# A Minibinder Against the Repressor CytR

The starting design is a 93-residue minibinder that rests a helix and a strand against the HTH-type transcriptional repressor CytR from Bacteroidota. Its first helix lies along a target helix, while its fourth strand pairs with a target strand. All structures and effects described here are predicted, and none comes from measurement.

Target sequence: MEKPITIKDIAKKLGLSTSTVSRALSDSWEIKKETKELVIKTAAELNYHPNTQAKGLVTKKSYTIGIVVPELVTSFFPMIISGIQKILMHEGYQILITQSNESAETERTNLSLLEQHMVDGIIISTTSDSFVNSDMYQSLQDNGIPLVFFNRVPSNIDTTKIIIDDKKMAYSAVAHLIGEGYRKIFHFAGPEKLDITKDRMNGYIEAMQDANLPISDSTIIHSGIFIRDGEQTMEDILSGNGEKPDAIFAFNDPVAIGAMKALKRHGLRIPYDVAFVGFSESDMATVVEPYLTSIEQPRVEIGEIAASCMLDKIRTNRLLNKKIVLDAKLNIRESSHKKHNYDKDTILT

Starting binder sequence: DDDDDDETEVIEIDLPGGSRATIFPHYRGNNVKILAIIIYRSDDDDEFVDYFLRVLDRVAEYLQRVEEEQRERGHKAPRFILFVRNSVTVVRR

The predicted pose of the binder on its target:
């Protein structure tokens, strides 16, 4: 079995520091062109690097796709990126992944860097305020860089969009809670400027209205997107004098999990005192106690379709835009389903 | 005067089926940190999603550590750029 080639092997062969080789392999922002070319050539001779950059020099394509996402800490965007890479790797593409961290300024800076790097296209999920950078999205398309949006998409620009039907799925989540007998259902909503926040909230509203259940200013609460946001929102409800829910439809799993944590700290039972439904199907949905009912988005498929759309745009040189809406599914678990009620109630009652 | 060990942090990831990944983090001015990631894949495409997620999990751990270290020093967290490349072959093909 042959030993894999390491950065130290390249450095040793060339008489360069490992730092110099590492920086050269990262494509030259700190390293002289001549040194970068020597390192890349040597790496190719040793089968250390893919040959994608050499191909780009011949065809006037970089064979590089830029990816812009809000964050990489949860499994949500990494799963989508894995689907993108699965498609692109078979087509000789490499990827540049950037994080906006919900900052429109950071998103704009990253888009400018991707343009300067001459990427063949950009696959992007926007920040919570997608309107701020609409001029940049339009400029990139006008300059011949195709864009594909997924998950969080702009409403004001004609672009290719890969999404789920958030309203339909939110409706199904709330209808499930109603079907389980819950009546005081609160919605912990996400950031107000996101279309997916509005769509999930409208699904909640429609399900409640169809069941003739009340909605008020106190039943829809914009809590945020993080565990701490759900925890704080639930703590405020439980410690306050206002109306108490018997179920929560949360914007996402982290918000649901935070709220569940606060509920358990107050000695209340899930789902018997308060039921919970999340969204997006985090890894924690089957780790927390009880297991969390959540809407599973087809994350890998979203990525695969986004990459396929991008390749089609690059290959046909057409500015043909598509809106692709994928199915999601509700995974019902003990956070919203009174499993074993009959057996336990028969014994205890 | 070249302090290579201080500037070079290499993260090696062993993946199933003889696949592996190498992460080359380095600092660039304007508070940007670049992670060059090279994935040496096997012929088994059916497991690629799991391989890539393992790489990204290790990246996420690294990002969180750097952000914590900068916060403890009173500095803003850097912007991260991940540059992912695929190797055609690794060793025994």
């Amino acid at each position: 079995m042959e030993k894999p080639i390491t950065i130290k092997d390249i450095a040793k062969k060339l008489g360069l520091s490992t730092s110099t080789v590492s920086r050269a392999l990262s494509d030259s922002w700190e390293i002289k062109k001549e040194t970068k070319e020597l390192v890349i050539k040597t790496a190719a001779e040793l089968n250390y690097h893919p040959n994608t950059q050499a191909k780009g020099l011949v065809t006037k394509k970089s064979y590089t796709i830029g990816i812009v996402v809000p964050e990489l800490v949860t499994s949500f965007f990494p799963m989508i990126i894995s689907g993108i890479q699965k498609i692109l790797m078979h087509e000789g593409y490499q990827i540049l992944i950037t994080q906006s961290n919900e900052s429109a300024e950071t998103e704009r800076t990253n888009l400018s860097l991707l343009e300067q790097h001459m990427v063949d296209g950009i696959i992007i999920s926007t920040t919570s305020d997608s309107f701020v950078n609409s001029d940049m999205y339009q400029s990139l398309q006008d300059n011949g860089i195709p864009l594909v949006f997924f998950n969080r998409v702009p409403s004001n620009i004609d672009t290719t969009k890969i999404i789920i039907d958030d309203k339909k799925m939110a409706y199904s989540a709330v209808a499930h809670l109603i079907g389980e007998g819950y009546r005081k259902i609160f919605h912990f909503a996400g950031p107000e400027k996101l279309d997916i926040t509005k769509d999930r909230m409208n699904g909640y509203i429609e399900a409640m209205q169809d069941a003739n259940l009340p909605i008020s200013d106190s039943t829809i609460i914009h809590s945020g997107i993080f565990i701490r946001d759900g925890e704080q929102t639930m703590e405020d409800i439980l410690s306050g004098n206002g109306e108490k829910p018997d179920a929560i439809f949360a914007f996402n799993d982290p918000v649901a999990i935070g709220a569940m944590k606060a509920l358990k700290r107050h000695g209340l039972r899930i789902p018997y005192d308060v039921a919970f439904v999340g969204f997006s199907e985090s890894d924690m949905a089957t780790v927390v106690e009880p297991y969390l009912t959540s809407i599973e988005q087809p994350r890998v498929e979203i990525g695969e379709i986004a990459a396929s759309c991008m390749l089609d745009k690059i290959r046909t040189n057409r500015l043909l835009n598509k809106k692709i809406v994928l199915d999601a599914k509700l995974n019902i678990r003990e956070s919203s389903h009174k499993k074993h009620n009959y057996d336990k109630d028969t014994i205890l009652t | 005067d070249d302090d290579d060990d201080d500037e070079t942090e290499v993260i090696e990831i062993d993946l199933p089926g003889g696949s592996r990944a190498t992460i080359f983090p380095h600092y660039r001015g304007n508070n940007v940190k670049i992670l060059a990631i090279i994935i040496y894949r096997s012929d088994d495409d059916d497991e690629f999603v799991d391989y890539f997620l393992r790489v990204l999990d290790r990246v996420a751990e690294y990002l969180q550590r750097v952000e914590e270290e900068q916060r403890e020093r009173g500095h803003k967290a850097p912007r991260f750029i991940l540059f992912v490349r695929n190797s055609v072959t690794v060793v025994r093909r």

On the binder's helix, Phe48, Phe52, Leu53 and Leu56 cover a stretch from target Pro78 to Met89. On its strand, Leu82 and Val84 make backbone hydrogen bonds to target Ile97 and Ile95, respectively.

Each candidate is built from and compared with the working design, the best one so far. Residues belong to the binder unless identified as the target's.

## The paired strand and the helix beside it

The first candidate changes Leu82 to Ile. The leucine's side chain rests against target Leu72 and Ile97. By the model's reckoning, this variant is a much stronger binder, and it becomes the working design. Ile82 keeps both the backbone bond and the packing with target Ile97 but leaves target Leu72, and as the binder shifts, Ile81 leaves target Thr98. These losses do not explain the gain. Isoleucine branches at its beta carbon and favors extended backbones, so it may steady the paired strand.

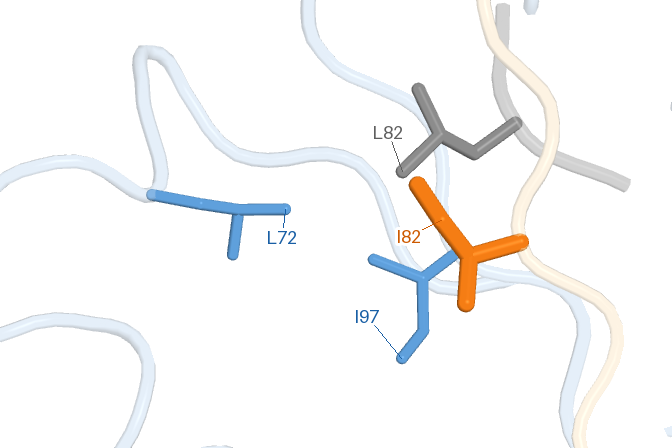
Leu82 to Ile, with the old side chain in gray, the new one in orange, and target Leu72 and Ile97 in blue. Dashes in these pictures mark polar contacts in a single prediction; a bond that most other predictions lack is treated as absent in the text.

On the helix, Val49 to Gln replaces a residue that touches target Val300. The mutation leaves predicted binding about equally good and is not retained. Gln49 reaches target Ser82 as well as Val300, but Phe48 loses target Lys86. Small gains and losses may cancel.

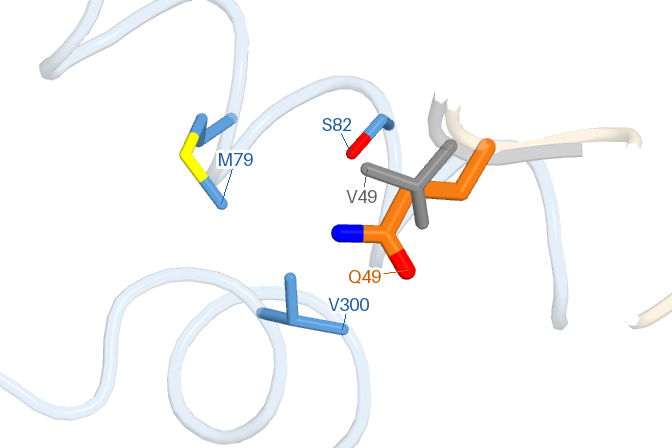
Val49 to Gln near target Met79, Ser82 and Val300, with the old binder overlaid on the new pose.

Ile81 to Asp alters a strand residue that lies against target Leu113. Following this mutation, the binder is expected to hold the target far less tightly, so Ile81 stays. The variant cannot be placed on the target with any confidence. A likely cause is the cost of stripping water from a short, charged side chain beside a leucine, and aspartate is also a poor strand former.

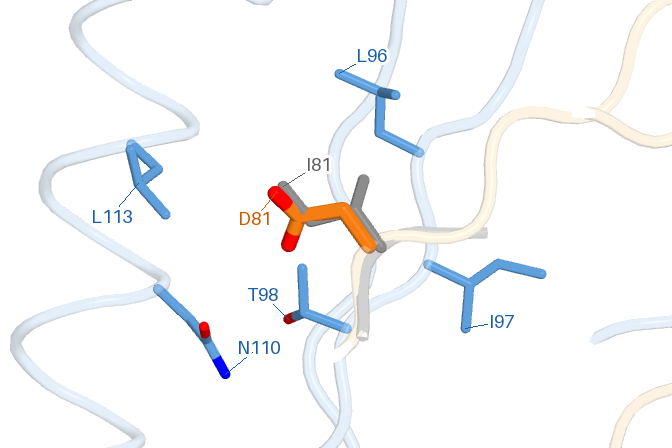
Ile81 to Asp, overlaid on the earlier pose beside target Leu96, Thr98, Asn110 and Leu113.

The next candidate combines Val59 to Tyr on the helix with Arg79 to Tyr on the strand. Val59 only grazes target Leu72, while Arg79 rests on target Thr109. The modelled interface is plausibly much less stable, and both mutations are dropped. The binder adopts a different pose, with Tyr79 across target Thr106, Thr109, Asn110 and Leu113, and Tyr59 without a lasting partner. Either ring may fit the original arrangement poorly. Broader contact at one residue need not improve the whole interface.

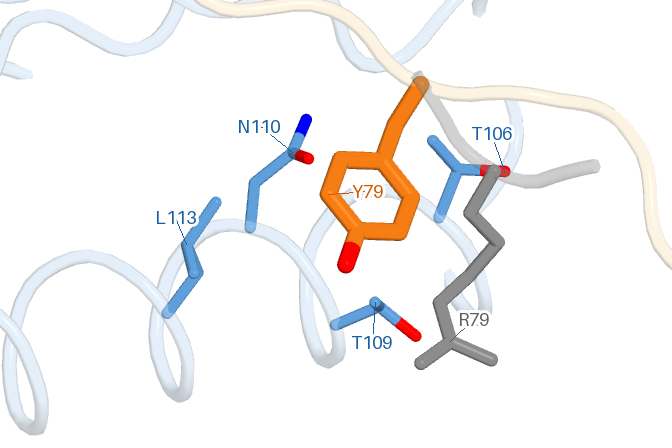
Arg79 to Tyr with target Thr106, Thr109, Asn110 and Leu113.

Phe48 to Leu and Val49 to Asp are tried together. The phenylalanine spans target Gln85, Lys86 and Met89, and the valine meets target Val300. The prediction here is that binding is about flat, so the working design stands. Leu48 retains only target Met89, while Asp49 settles against target Lys86. The ring may be dispensable, or an acid near the lysine may offset its loss.

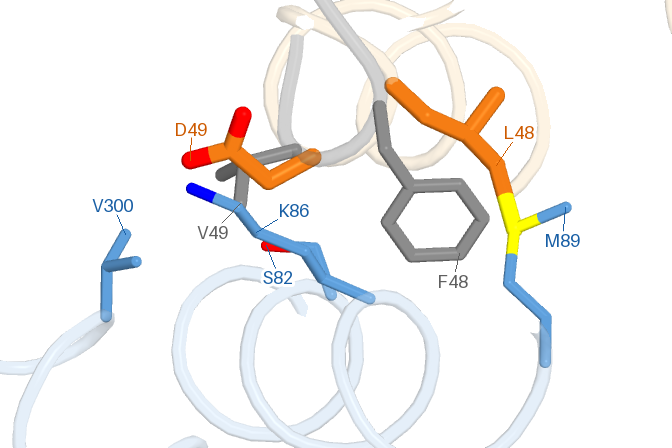
Phe48 to Leu and Val49 to Asp with target Ser82, Lys86, Met89 and Val300.

Val49 to Gln returns, now with Asp57 to Met and Ile81 to Gln. Beforehand, Val49 touches target Val300, Ile81 touches target Leu113, and Asp57 on the helix has no consistent partner. The model rates this variant a stronger binder, and all three mutations enter the working design.

Gln49 hydrogen-bonds to target Ser82, Met57 lies over target Ser75 and Pro78, and Gln81 still reaches target Leu113. The binder shifts so that Asp46 forms a salt bridge with target Lys86, Tyr40 replaces Arg41 on target Met89, and Phe48 trades target Gln85 and Lys86 for His90. Since Gln49 alone changes little, methionine's nonpolar contact with the proline is an attractive explanation, though its effect is not isolated. Position 81 evidently accepts a polar residue, perhaps because glutamine is longer than aspartate and uncharged.

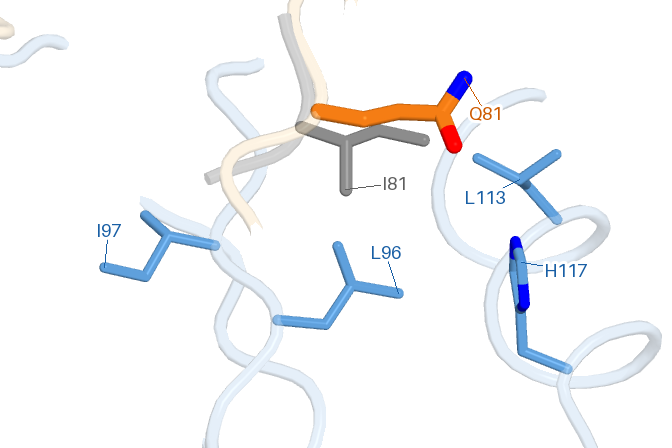
Ile81 to Gln with target Leu96, Ile97, Leu113 and His117.

## The outer loops and the sheet

Glu7 to Asp and Glu9 to Asp shorten two loop residues that have no steady hold on the target. They leave the design about as good a binder in the prediction and are set aside. Neither aspartate engages the target, and the charge is unchanged, which probably accounts for the result.

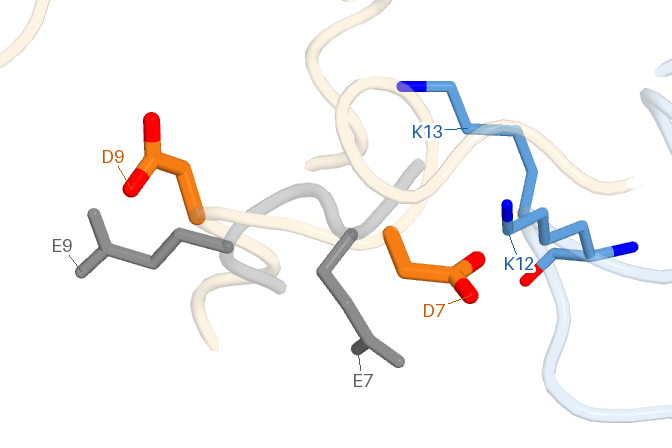
Glu7 to Asp and Glu9 to Asp with target Lys12 and Lys13.

Another candidate carries Glu12 to Gln, Leu35 to Phe and Ala77 to Val. The first two sit on strands without lasting target contact, and Ala77, in a loop, brushes target Asn101. Following these mutations, the binder is expected to bind about as tightly as before, and none is kept. Phe35 reaches target Ala44, Val77 still only brushes target Asn101, and Arg85 loses its packing on target Gln94. The added peripheral contact seems to bring little net benefit.

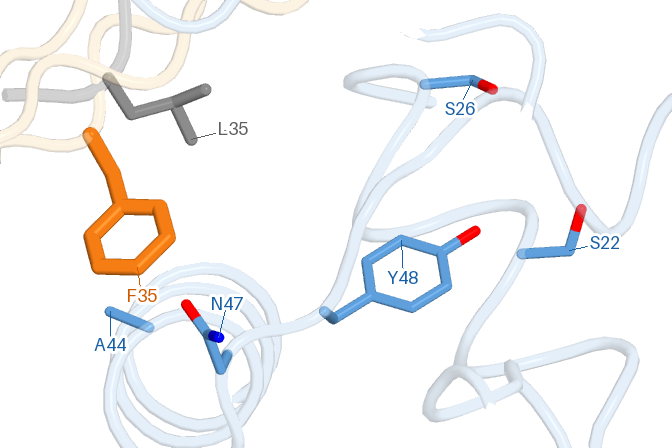
Leu35 to Phe with target Ser22, Ser26, Ala44, Asn47 and Tyr48.

Gln64 to Glu on the helix accompanies Phe83 to Leu and Val84 to Tyr on the paired strand. Gln64 contacts target Val73, Phe83 covers target Leu96 and His117, and Val84 sits on target Ile95. The computed interface is plausibly far less stable, so the candidate is discarded. Glu64 scarcely reaches target Val73, and Leu83 touches target Gln94 and Leu96 but loses His117. Tyr84 keeps its backbone bond and adds target Gln85. The lost ring at 83, the bulk at 84 or the charge at 64 could each be responsible.

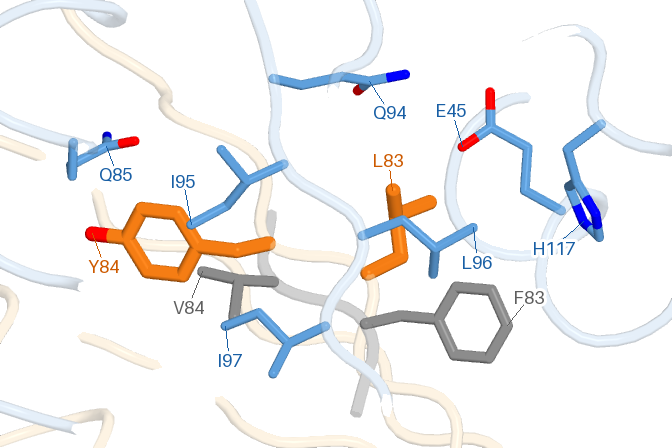
Phe83 to Leu and Val84 to Tyr with target Gln85, Gln94, Ile95, Leu96 and His117.

## The start of the helix and the polar rim

Arg41 to Val changes a loop residue that no longer touches the target consistently. The model's call is that binding is down, and Arg41 remains. Val41 makes no steady contact either, but the binder shifts, breaking the bridge from Asp46 to target Lys86 and the packing of Asp45 and Phe48 on target His90. The arginine may act indirectly by positioning the start of the helix.

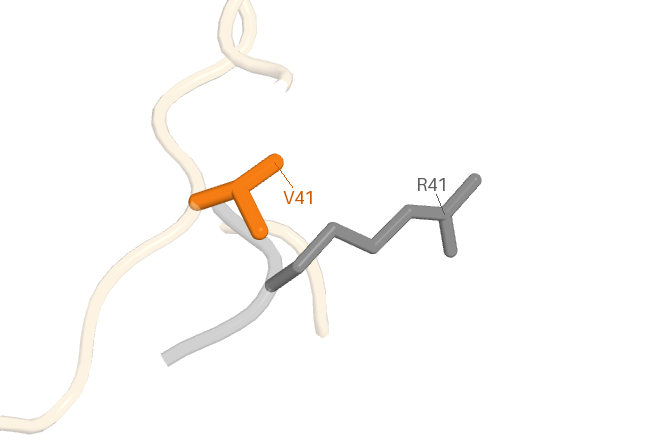
Arg41 to Val, with no target residue near enough to be drawn.

Gln49 to Glu and Met57 to Gln alter the residue bonded to target Ser82 and the one covering target Ser75 and Pro78. By the model's estimate, this variant is a weaker binder, and it is not adopted. Glu49 forms a salt bridge with target Lys86, but Asp46 loses its own, and Gln57 finds no stable contact. The design appears merely to exchange salt bridges while giving up useful packing.

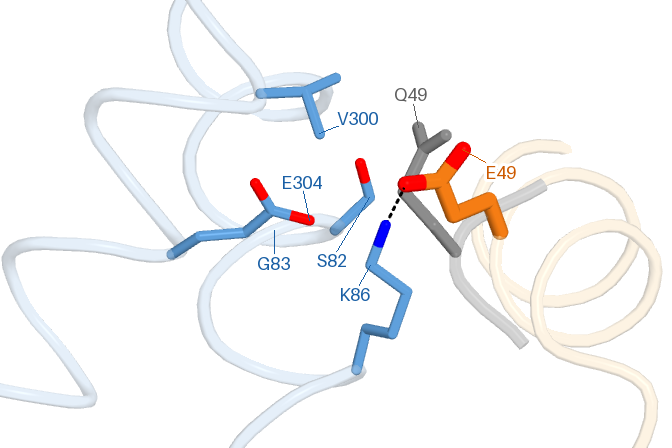
Gln49 to Glu with target Ser82, Lys86, Val300 and Glu304.

Arg20 to Thr and His26 to Arg affect second-strand residues with no regular target partners. The pair leaves computed binding about level, and the working design is unchanged. Arg26 skims target Glu45, Asn86 gains target Met89, and Gln49 loses its hydrogen bond to target Ser82. That bond is therefore probably not decisive by itself.

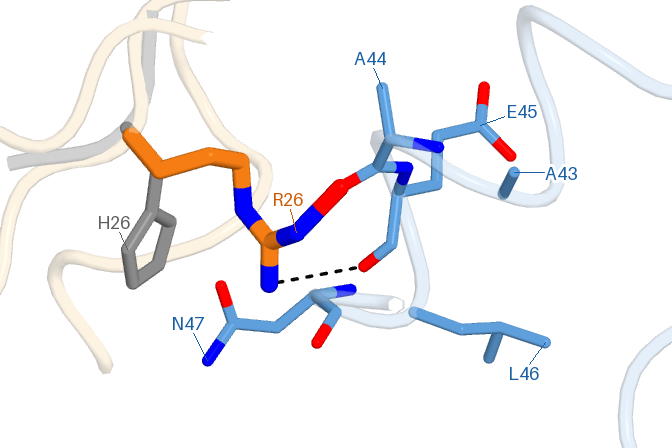
His26 to Arg beside target residues Ala43 through Asn47.

Asp5 to Asn and Asp6 to Thr come with Arg85 to Ala. The loop aspartates lack steady contacts, whereas Arg85 lies against target Gln94 and hydrogen-bonds to it. With these mutations, the binder is predicted to bind less tightly, and none is carried forward. Ala85 still touches target Gln94 but loses the hydrogen bond, and the Asp46 salt bridge also disappears. Since the new loop residues remain unengaged, shortening Arg85 is the likeliest cause, although it is not tested alone.

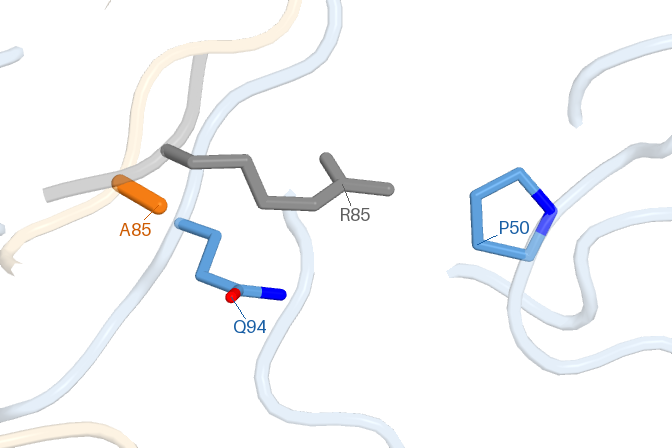
Arg85 to Ala with target Pro50 and Gln94.

Phe48 to Gln is paired with Thr89 to Asp. Phe48 now rests on target Met89 and His90, while the binder's Thr89 lies in a loop without persistent contact. The predicted interface is plausibly more stable, and both mutations join the working design. Gln48 retains target Met89, Asn86 gains contact with that methionine, and Asp89 stays unengaged. A polar side chain may suit this edge, but the contacts neither explain the gain clearly nor assign it to one mutation.

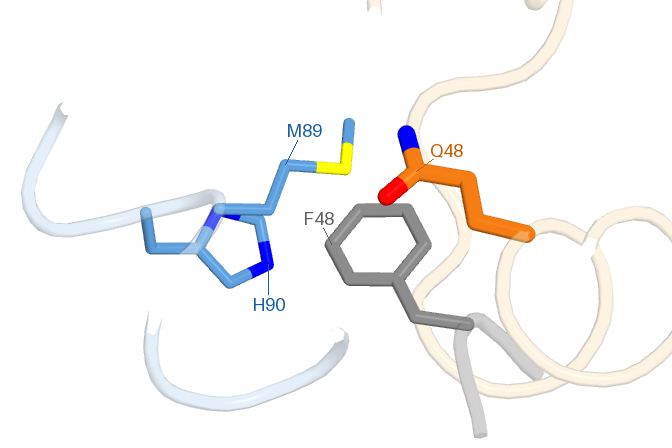
Phe48 to Gln with target Met89 and His90.

## The interface as a whole

This last working design is the best overall and is predicted to bind far better than the start. It carries Phe48 to Gln, Val49 to Gln, Asp57 to Met, Ile81 to Gln, Leu82 to Ile and Thr89 to Asp.

Final binder sequence: DDDDDDETEVIEIDLPGGSRATIFPHYRGNNVKILAIIIYRSDDDDEQQDYFLRVLMRVAEYLQRVEEEQRERGHKAPRFQIFVRNSVDVVRR

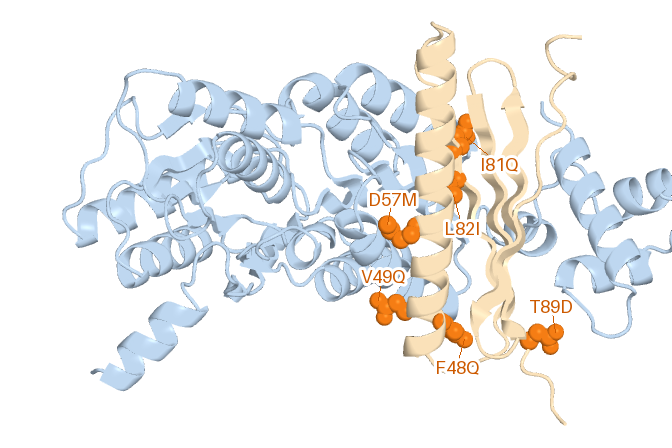
The final complex, with the target in pale blue, the binder in pale orange and side chains that differ from the start as orange spheres.

The predictions favor a strand whose backbone pairs with target Ile95 and Ile97 through beta-branched residues, Val84 and Ile82. Ile82 has the clearest support, being the only gain from a lone mutation. Evidence from combined mutations favors keeping aromatic Phe83 over target Leu96 and His117, a long hydrogen-bonding Arg85 at target Gln94, and an uncharged Ile or Gln at 81.

Along the helix, the favored designs keep nonpolar Phe52, Leu53 and Leu56 around target Pro78 and Ile81, although these are never varied, and extend the patch with Met57. The start of the helix can be polar, with Gln48 on target Met89, Gln49 at target Ser82 and Asp46 bridging to target Lys86, apparently supported by Arg41.

The predictions disfavor aspartate at 81 and valine at 41. They also disfavor the combinations that put tyrosines at 59 and 79, shrink Phe83 while enlarging Val84, or strip away Met57 or Arg85.